# Side-chain swaps in a nanobody against ribosomal RNA small subunit methyltransferase D

The starting design was a 123-residue nanobody directed at ribosomal RNA small subunit methyltransferase D from Buchnera aphidicola.

Target sequence: MEMILKKNIIIRITGGKLNTQKIYTQRNLYMRPTTSIIREVLFNWLKNYIQQSYCLDCFSGSGILSFESVSRGASCVVSLDIKKKNVINIKNNISRLLINNIQFFHTNTLKWLKKSHQLFDIIFIDPPFYLNLVNITIDLIQKNNLLKNNSLVYIEYNIKKEVLSIPLNWTLYKIKKKKDKVFVLYKIFLKL

Starting design: QVQLVETGGGLVQAGGSLRLSCVASGGDVEDYSVGWFRQAPGKERDFVAGIAGDVNIIYYQDSVKGRFTISRDNAKNTVYLQMNSLKPEDTAVYYCKASLNYHPYEPDDDDVWGRGTLVTVSS

This is the structural model for those sequences.
Amino acid sequence: MEMILKKNIIIRITGGKLNTQKIYTQRNLYMRPTTSIIREVLFNWLKNYIQQSYCLDCFSGSGILSFESVSRGASCVVSLDIKKKNVINIKNNISRLLINNIQFFHTNTLKWLKKSHQLFDIIFIDPPFYLNLVNITIDLIQKNNLLKNNSLVYIEYNIKKEVLSIPLNWTLYKIKKKKDKVFVLYKIFLKL
Amino acid sequence: QVQLVETGGGLVQAGGSLRLSCVASGGDVEDYSVGWFRQAPGKERDFVAGIAGDVNIIYYQDSVKGRFTISRDNAKNTVYLQMNSLKPEDTAVYYCKASLNYHPYEPDDDDVWGRGTLVTVSS
């Protein structure tokens, strides 16, 4: 194979046991990884919840939220992505970092959510903004019983691309706006 | 302080549609979370639908989801409630409420209310 080395985007893990370690991923005009500043904010919001948690990374991309979660003490992360190149990049980083508690699936997230019966403590929803997938993902998570009482759901979206429709049993816990991007964390309340 | 005036109420047959308007003055509607509430005779005021501030998050009561649509027009300083497939149980006085927090469904003592508009749905 002639092209063994390609230019990569370097992403640094911002905390936990893998702090400062590098994640390598390929250039992608459509992939905008969550910035280190926002990841520090998010994982500060999660500091009392992340230890020994079961996490779902719905649209993994570079995998950085999955790697941050493992670094900060998550018990297991399920990572989903439809793009084979993202799967390959994440698997290479898993091997290089000697990580053993990320389960990565090359799959359509919406189809996976319809079939899953696993419960999660923390779910990350950060799809590509041009695909308008946030609301259907919320609906599938709510309808297919992927949540525990007091589970947390993180949503990243662009206010110029989407208007979120949130179930009333999802209580707004934390929110941050930066230009057109909103980063929101919901706590889930389950009633009879 | 912001002020709200509801319009668009009236009498409609079951299955029909109405569009309510919540017109804001003395402040920009986009700086507030705006909620629609309704009160039937002898009942408490109940949340119907809301839009949270400048973050484009929308909430619906389960009984109206799929039938009602909330929207905001910042140029007209107005929040709308499009009510389709109306039922007799939708009969109520509808109020809009402005709040500075991101929870349009939870009333607060500092919230501002409109005076209400009557919606009557005949069978």

Nothing was measured in the laboratory; every structure and outcome was computed. Numbering is sequential along each chain and follows no antibody scheme.

The binder's CDR2 ran alongside the target's Val163–Leu168 loop, forming backbone hydrogen bonds with Leu164 and Ile166. CDR3 rested on target Leu168, Leu172 and Ile175, and framework Phe47 also met Leu168. Each mutant was compared with the working design, the best one up to that point.

## 1. V55I

Binder Val55 touched target Ile175 and Val182 and hydrogen-bonded to Tyr157 through the backbone. With V55I, the target was predicted to find the binder a looser partner. The mutant could not be placed reliably, leaving the cost of one extra carbon unexplained.

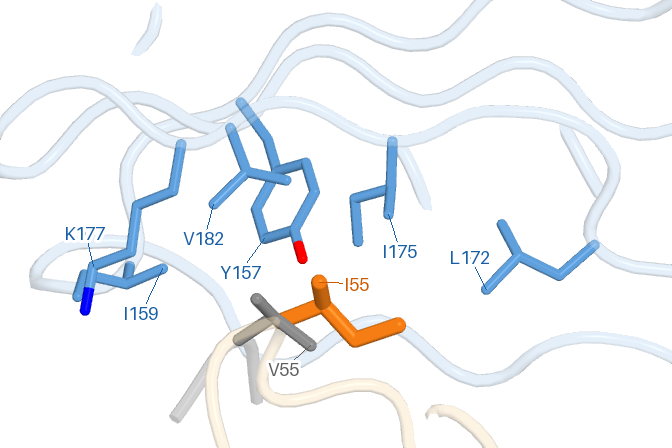
V55I overlaid on the earlier pose near target Tyr157, Ile175 and Val182, with the old side chain gray, the new one orange and target residues blue. Throughout, dashed lines are the polar contacts of just the one model drawn; the text follows the consensus of the predictions, so the two can differ.

## 2. D54Y/N56V/Y102M

Binder Asp54 formed a salt bridge with target Lys177, Asn56 hydrogen-bonded to the Ile159 backbone, and Tyr102 touched Leu172 and Ile175. The mutant was predicted to bind worse. Its position was uncertain; losing two polar anchors may have contributed, though no swap was isolated.

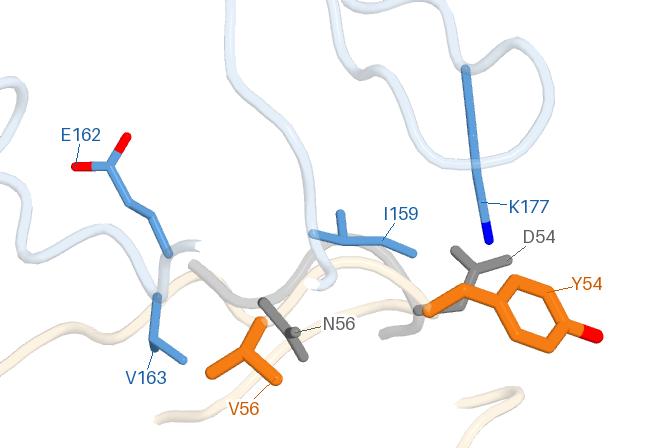
D54Y/N56V overlaid on the earlier pose near target Ile159, Val163 and Lys177.

## 3. Y105L

Binder Tyr105, in CDR3, lay against target Leu168. Y105L was a predicted loss for binding. No dependable arrangement emerged, perhaps because leucine covers this hydrophobic residue less well than a broad ring does.

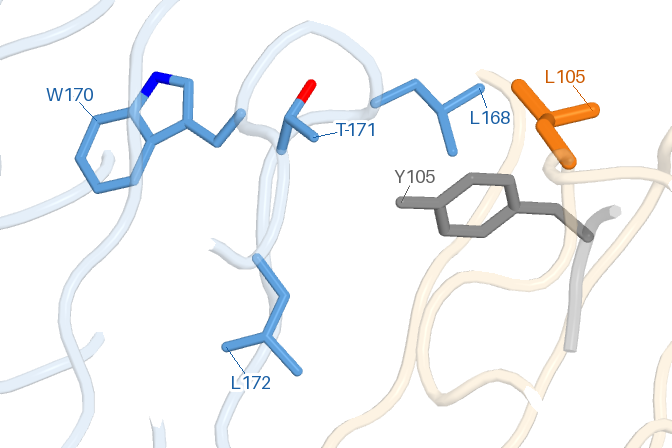
Y105L near target Leu168, Trp170 and Leu172.

## 4. I57M/Y102R

Binder Ile57 contacted target Leu164 and Ile166, while Tyr102 met Leu172 and Ile175. The computation suggested that this mutant might well bind less avidly. Its docking was unresolved. Flexible methionine or charged arginine may have suited these nonpolar patches poorly.

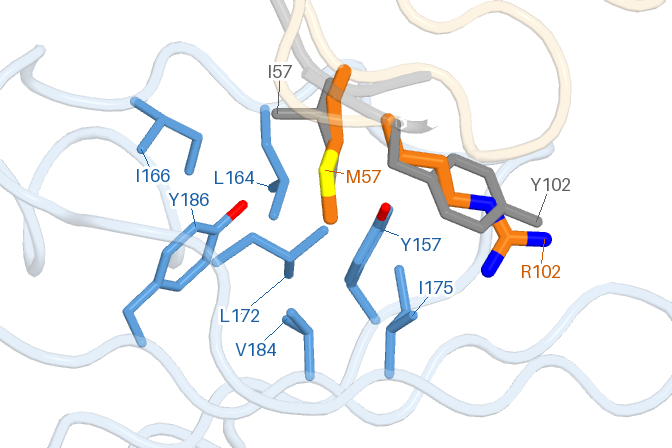
I57M/Y102R near target Leu164, Ile166, Leu172 and Ile175.

## 5. V55L/Y59I/Y105R

Binder Val55 touched target Ile175 and Val182, Tyr59 covered Ile166 and Leu168 and hydrogen-bonded to Tyr186, and Tyr105 also met Leu168. Predicted binding was impaired. No trustworthy complex was obtained, possibly because both rings around Leu168 were removed together.

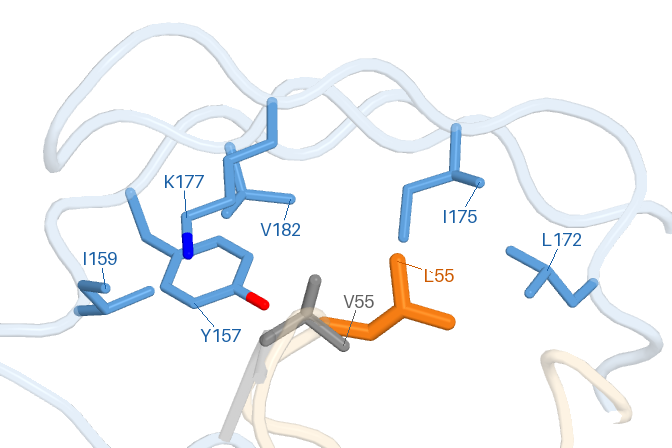
V55L overlaid on the earlier pose near target Tyr157, Ile175 and Val182.

## 6. D54E/I58H/Y59T

Binder Asp54 paired with target Lys177, Ile58 lay on Val163, and Tyr59 reached Ile166, Leu168 and Tyr186. These swaps made the binder a looser predicted partner, with no well-defined placement. Glutamate kept the charge, but its extra length or the reduced hydrophobicity at 58 and 59 could have been responsible.

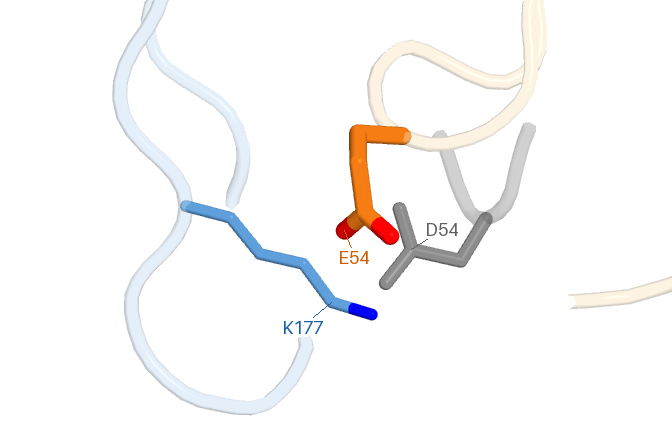
D54E overlaid on the earlier pose near target Lys177.

## 7. I57Q/Y102D

Binder Ile57 sat against target Leu164 and Ile166, and Tyr102 against Leu172 and Ile175. The mutant was expected to bind worse. Its contacts could not be assigned, but both swaps put polar groups where the target offered hydrocarbon, a plausible mismatch.

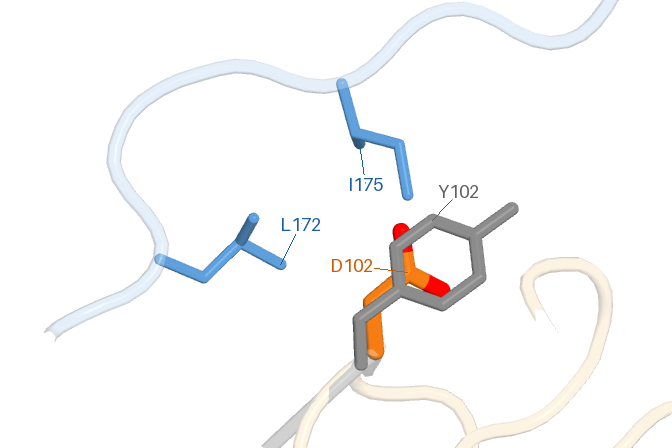
Y102D overlaid on the earlier pose near target Leu172 and Ile175.

## 8. D54L

Binder Asp54 held target Lys177 through a salt bridge and a backbone hydrogen bond. D54L was a computed loss for binding, and the binder's position became doubtful. Leucine is similar in shape but uncharged, suggesting that the charge mattered.

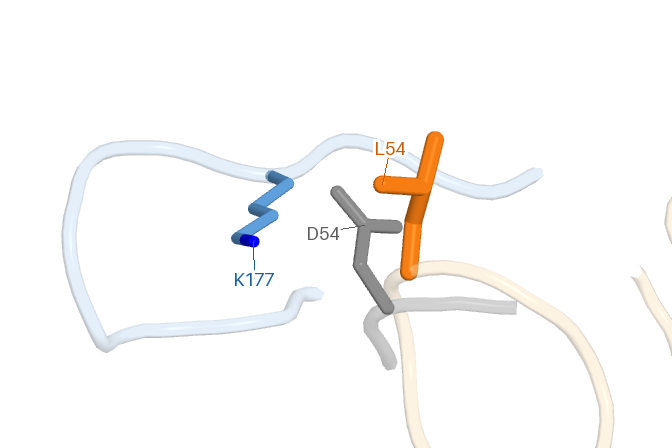
D54L overlaid on the earlier pose near target Lys177.

## 9. D54Q

This swap replaced the same partner of target Lys177 with a neutral amide. The mutant was predicted to bind less avidly and had no reliable orientation. Hydrogen-bonding ability apparently could not substitute for aspartate's short, charged side chain.

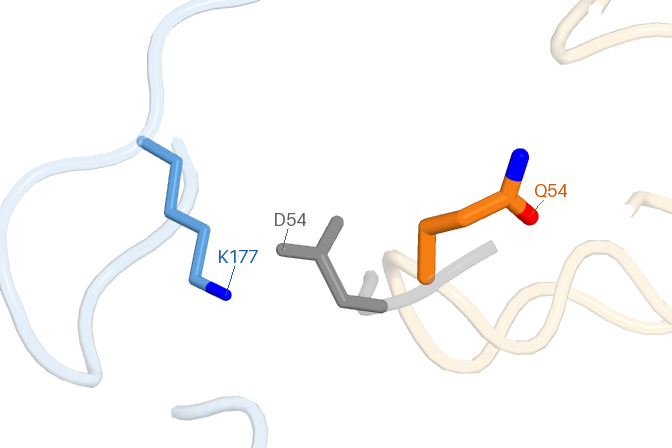
D54Q near target Lys177.

## 10. I58V

Binder Ile58 touched target Val163 and formed backbone hydrogen bonds with Leu164 and Ile166. Modelled binding under I58V was improved. Valine kept these contacts and added Ser165, perhaps because the smaller branched side chain settled closer to the loop. The swap entered the working design.

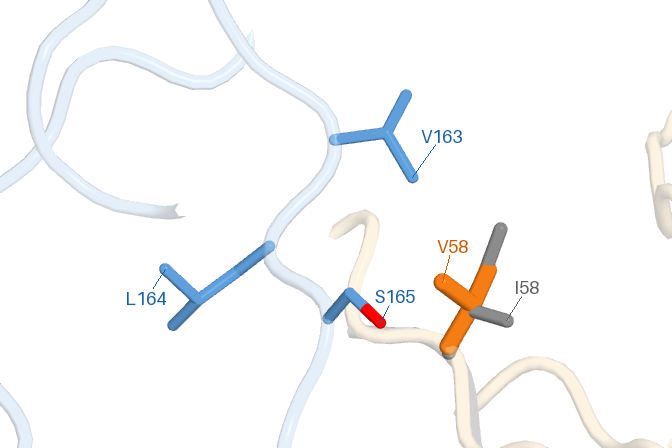
I58V near target Val163, Leu164 and Ser165.

## 11. H103R

Binder His103 rested on target Leu172. With H103R, the target was predicted to find the binder a tighter partner. Arginine kept that contact and added a hydrogen bond to the Leu172 backbone, probably helped by its longer reach. The swap was carried forward.

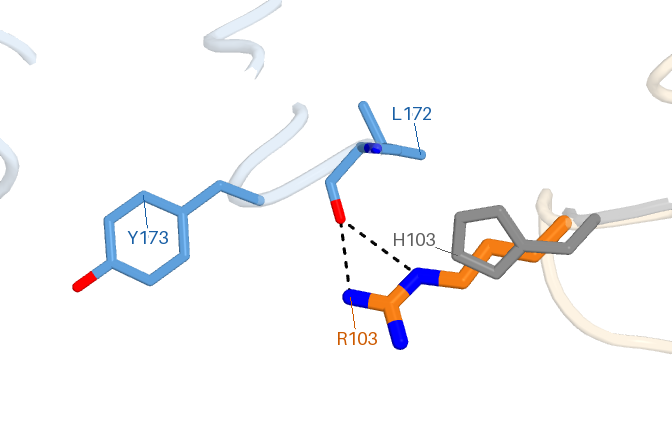
H103R near target Leu172 and Tyr173.

## 12. Y32L/V55I

Binder Tyr32, in CDR1, had no persistent target contact, while Val55 met Tyr157, Ile175 and Val182. The mutant was predicted to bind better, and both swaps were kept. Ile55 retained valine's partners, Leu32 made no lasting contact, and Asp54 lost its backbone hydrogen bond to Lys177.

These contacts did not explain the gain. V55I alone had fared worse in the starting design, so the difference may have come from Y32L or the swaps adopted since.

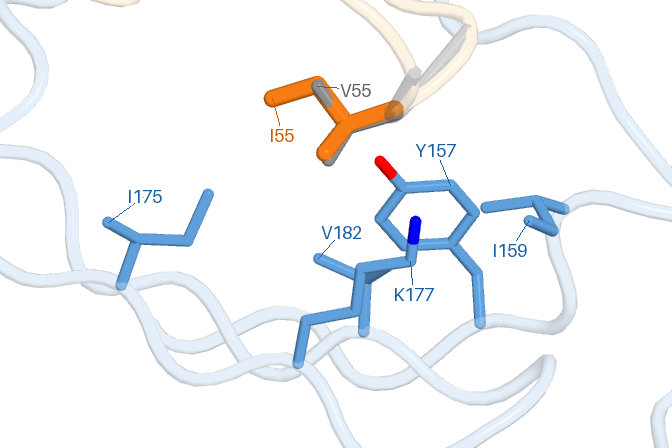
V55I near target Tyr157, Ile175 and Val182.

## 13. N56G

Binder Asn56 touched target Val163 and hydrogen-bonded to the backbones of Ile159 and Leu164. N56G was a large predicted loss for binding, and the complex became ill-defined. Glycine offers no side chain to Ile159 or Val163 and may also have loosened CDR2.

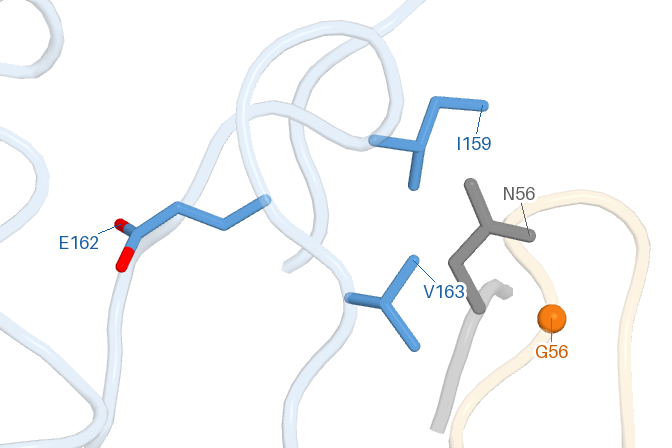
N56G overlaid on the earlier pose near target Ile159, Glu162 and Val163.

## 14. I55E/Y59F

Binder Ile55 lay against target Ile175 and Val182, and Tyr59 covered Ile166 and Leu168 while hydrogen-bonding to Tyr186. The mutant was expected to bind far less avidly. It could not be positioned with confidence. A charge in the hydrophobic patch, the missing tyrosine hydroxyl, or both could have been the cause.

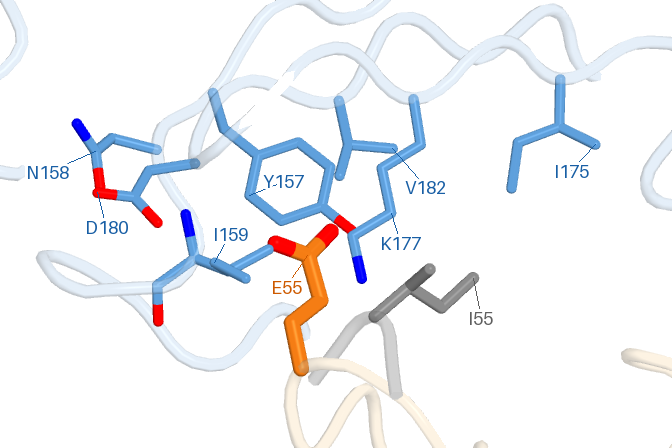
I55E overlaid on the earlier pose near target Tyr157, Ile175 and Val182.

## 15. N56A/Y102M

Binder Asn56 reached target Ile159 and Val163, and Tyr102 lay on the strand carrying Ile175. Computed binding was severely impaired, with no settled arrangement. Alanine was probably too short to replace asparagine, although the loss of the ring at 102 may have contributed.

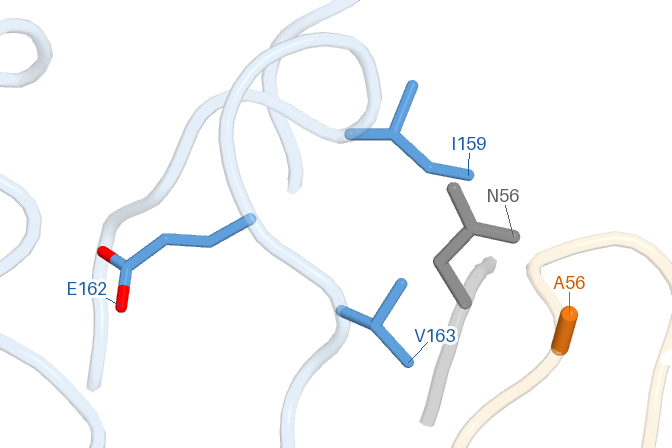
N56A near target Ile159, Glu162 and Val163.

## 16. N56K/D109E

Binder Asn56 contacted target Ile159, Val163 and Leu164, whereas Asp109 in CDR3 had no regular partner. These swaps made the binder a tighter predicted partner, and both were adopted.

Lys56 gave up the hydrogen bond to Ile159 but lay against Ile159 and Val163, keeping the backbone bond to Leu164. Glu109 made no stable contact, and binder Tyr102 gained a hydrogen bond to target Lys177. Lysine's long hydrocarbon stem may have supplied useful packing, though neither swap was tested alone.

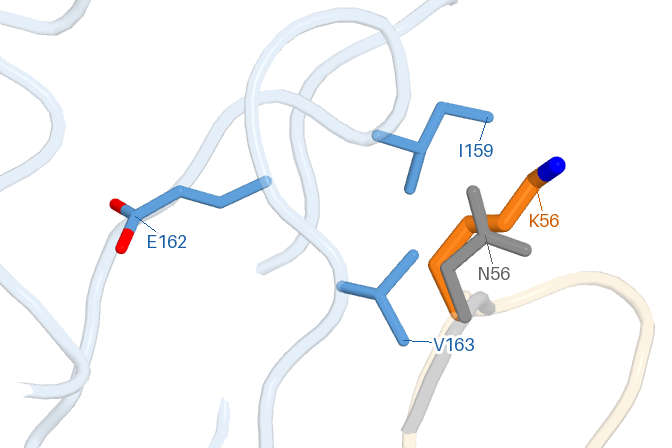
N56K near target Ile159, Glu162 and Val163.

## 17. D54L/I55V/K56N

Binder Asp54 paired with target Lys177, Ile55 touched Ile175, Lys177 and Val182, and Lys56 rested on Ile159 and Val163. The mutant was predicted to bind far worse.

Leu54 made a backbone hydrogen bond to Lys177 but no salt bridge, and both Val55 and Tyr102 lost their links to that lysine. Asn56 recovered the hydrogen bond to Ile159 but lacked lysine's packing. Weakened contact around Lys177 was a likely contributor, consistent with the earlier result for D54L alone.

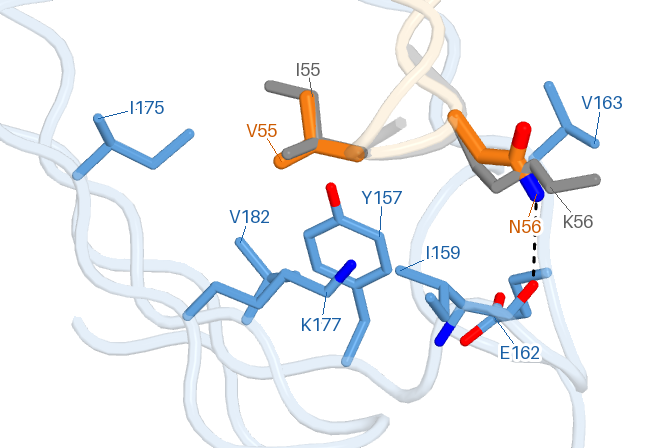
I55V/K56N near target Ile159, Val163, Ile175 and Val182.

## 18. D28T/V58I/L100K

Binder Asp28 and Leu100 had no sustained target contacts, while Val58 touched Val163 and Ser165. The combination was a predicted gain for binding and became the working design.

Ile58 kept Val163 and the backbone bonds but lost Ser165, and neither Thr28 nor Lys100 engaged the target consistently. The contacts did not account for the gain. Because valine had earlier outperformed isoleucine, the other swaps may have acted indirectly, through loop shape or overall charge.

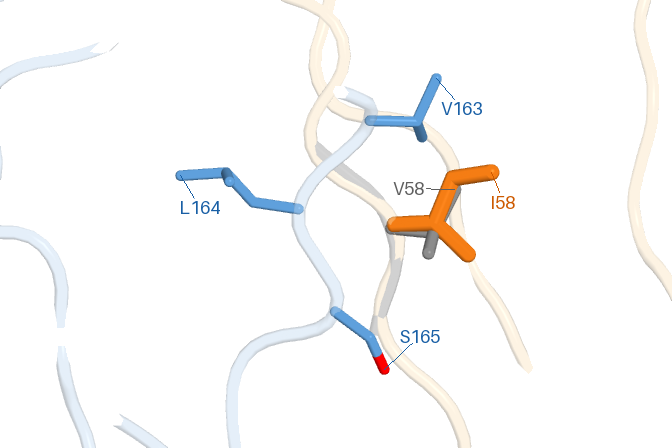
V58I near target Val163, Leu164 and Ser165.

## The final design and what the target favors

The best design was the last mutant, D28T/Y32L/V55I/N56K/L100K/H103R/D109E relative to the start. It was predicted to bind far better than the starting design, with a confidently modelled interface.

Final design: QVQLVETGGGLVQAGGSLRLSCVASGGTVEDLSVGWFRQAPGKERDFVAGIAGDIKIIYYQDSVKGRFTISRDNAKNTVYLQMNSLKPEDTAVYYCKASKNYRPYEPDEDDVWGRGTLVTVSS

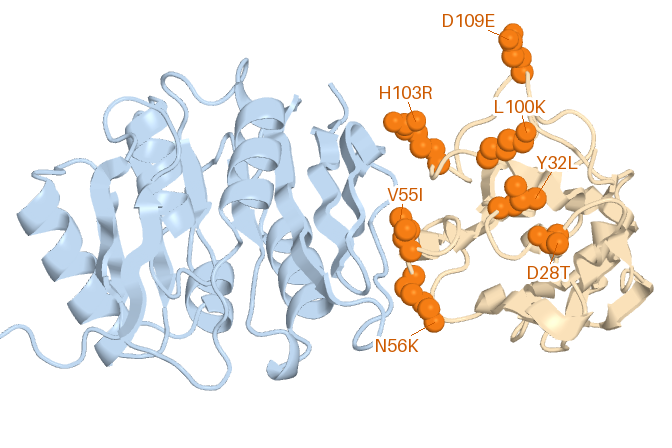
The final complex, with the target pale blue, the binder pale orange and side chains that differ from the start as orange spheres.

The predictions favored a CDR2 whose backbone paired with target Leu164 and Ile166 through binder positions 56 and 58. Along it, they favored aspartate at 54 for Lys177, isoleucine or valine at 55 for Ile175 and Val182, and a side chain at 56 able to reach Ile159 and Val163, with lysine in the best design. Branched hydrophobic residues suited 57 and 58, although the choice between valine and isoleucine at 55 and 58 appeared to depend on the surrounding sequence.

Tyrosines at binder positions 59 and 105 flanked target Leu168, and Tyr102 lay on Ile175. In the final design, all three also formed hydrogen bonds: Tyr59 to Tyr186, Tyr102 to Lys177 and Tyr105 to the Leu172 backbone. Arginine was favored at 103, where it bonded to the same backbone.

The predictions argued against neutralizing Asp54, shrinking position 56, placing polar or charged side chains at 55 or 57, and replacing the three tyrosines. The evidence was most direct for D54L, D54Q, N56G and Y105L, each tested alone; the other cautions rested on combined swaps.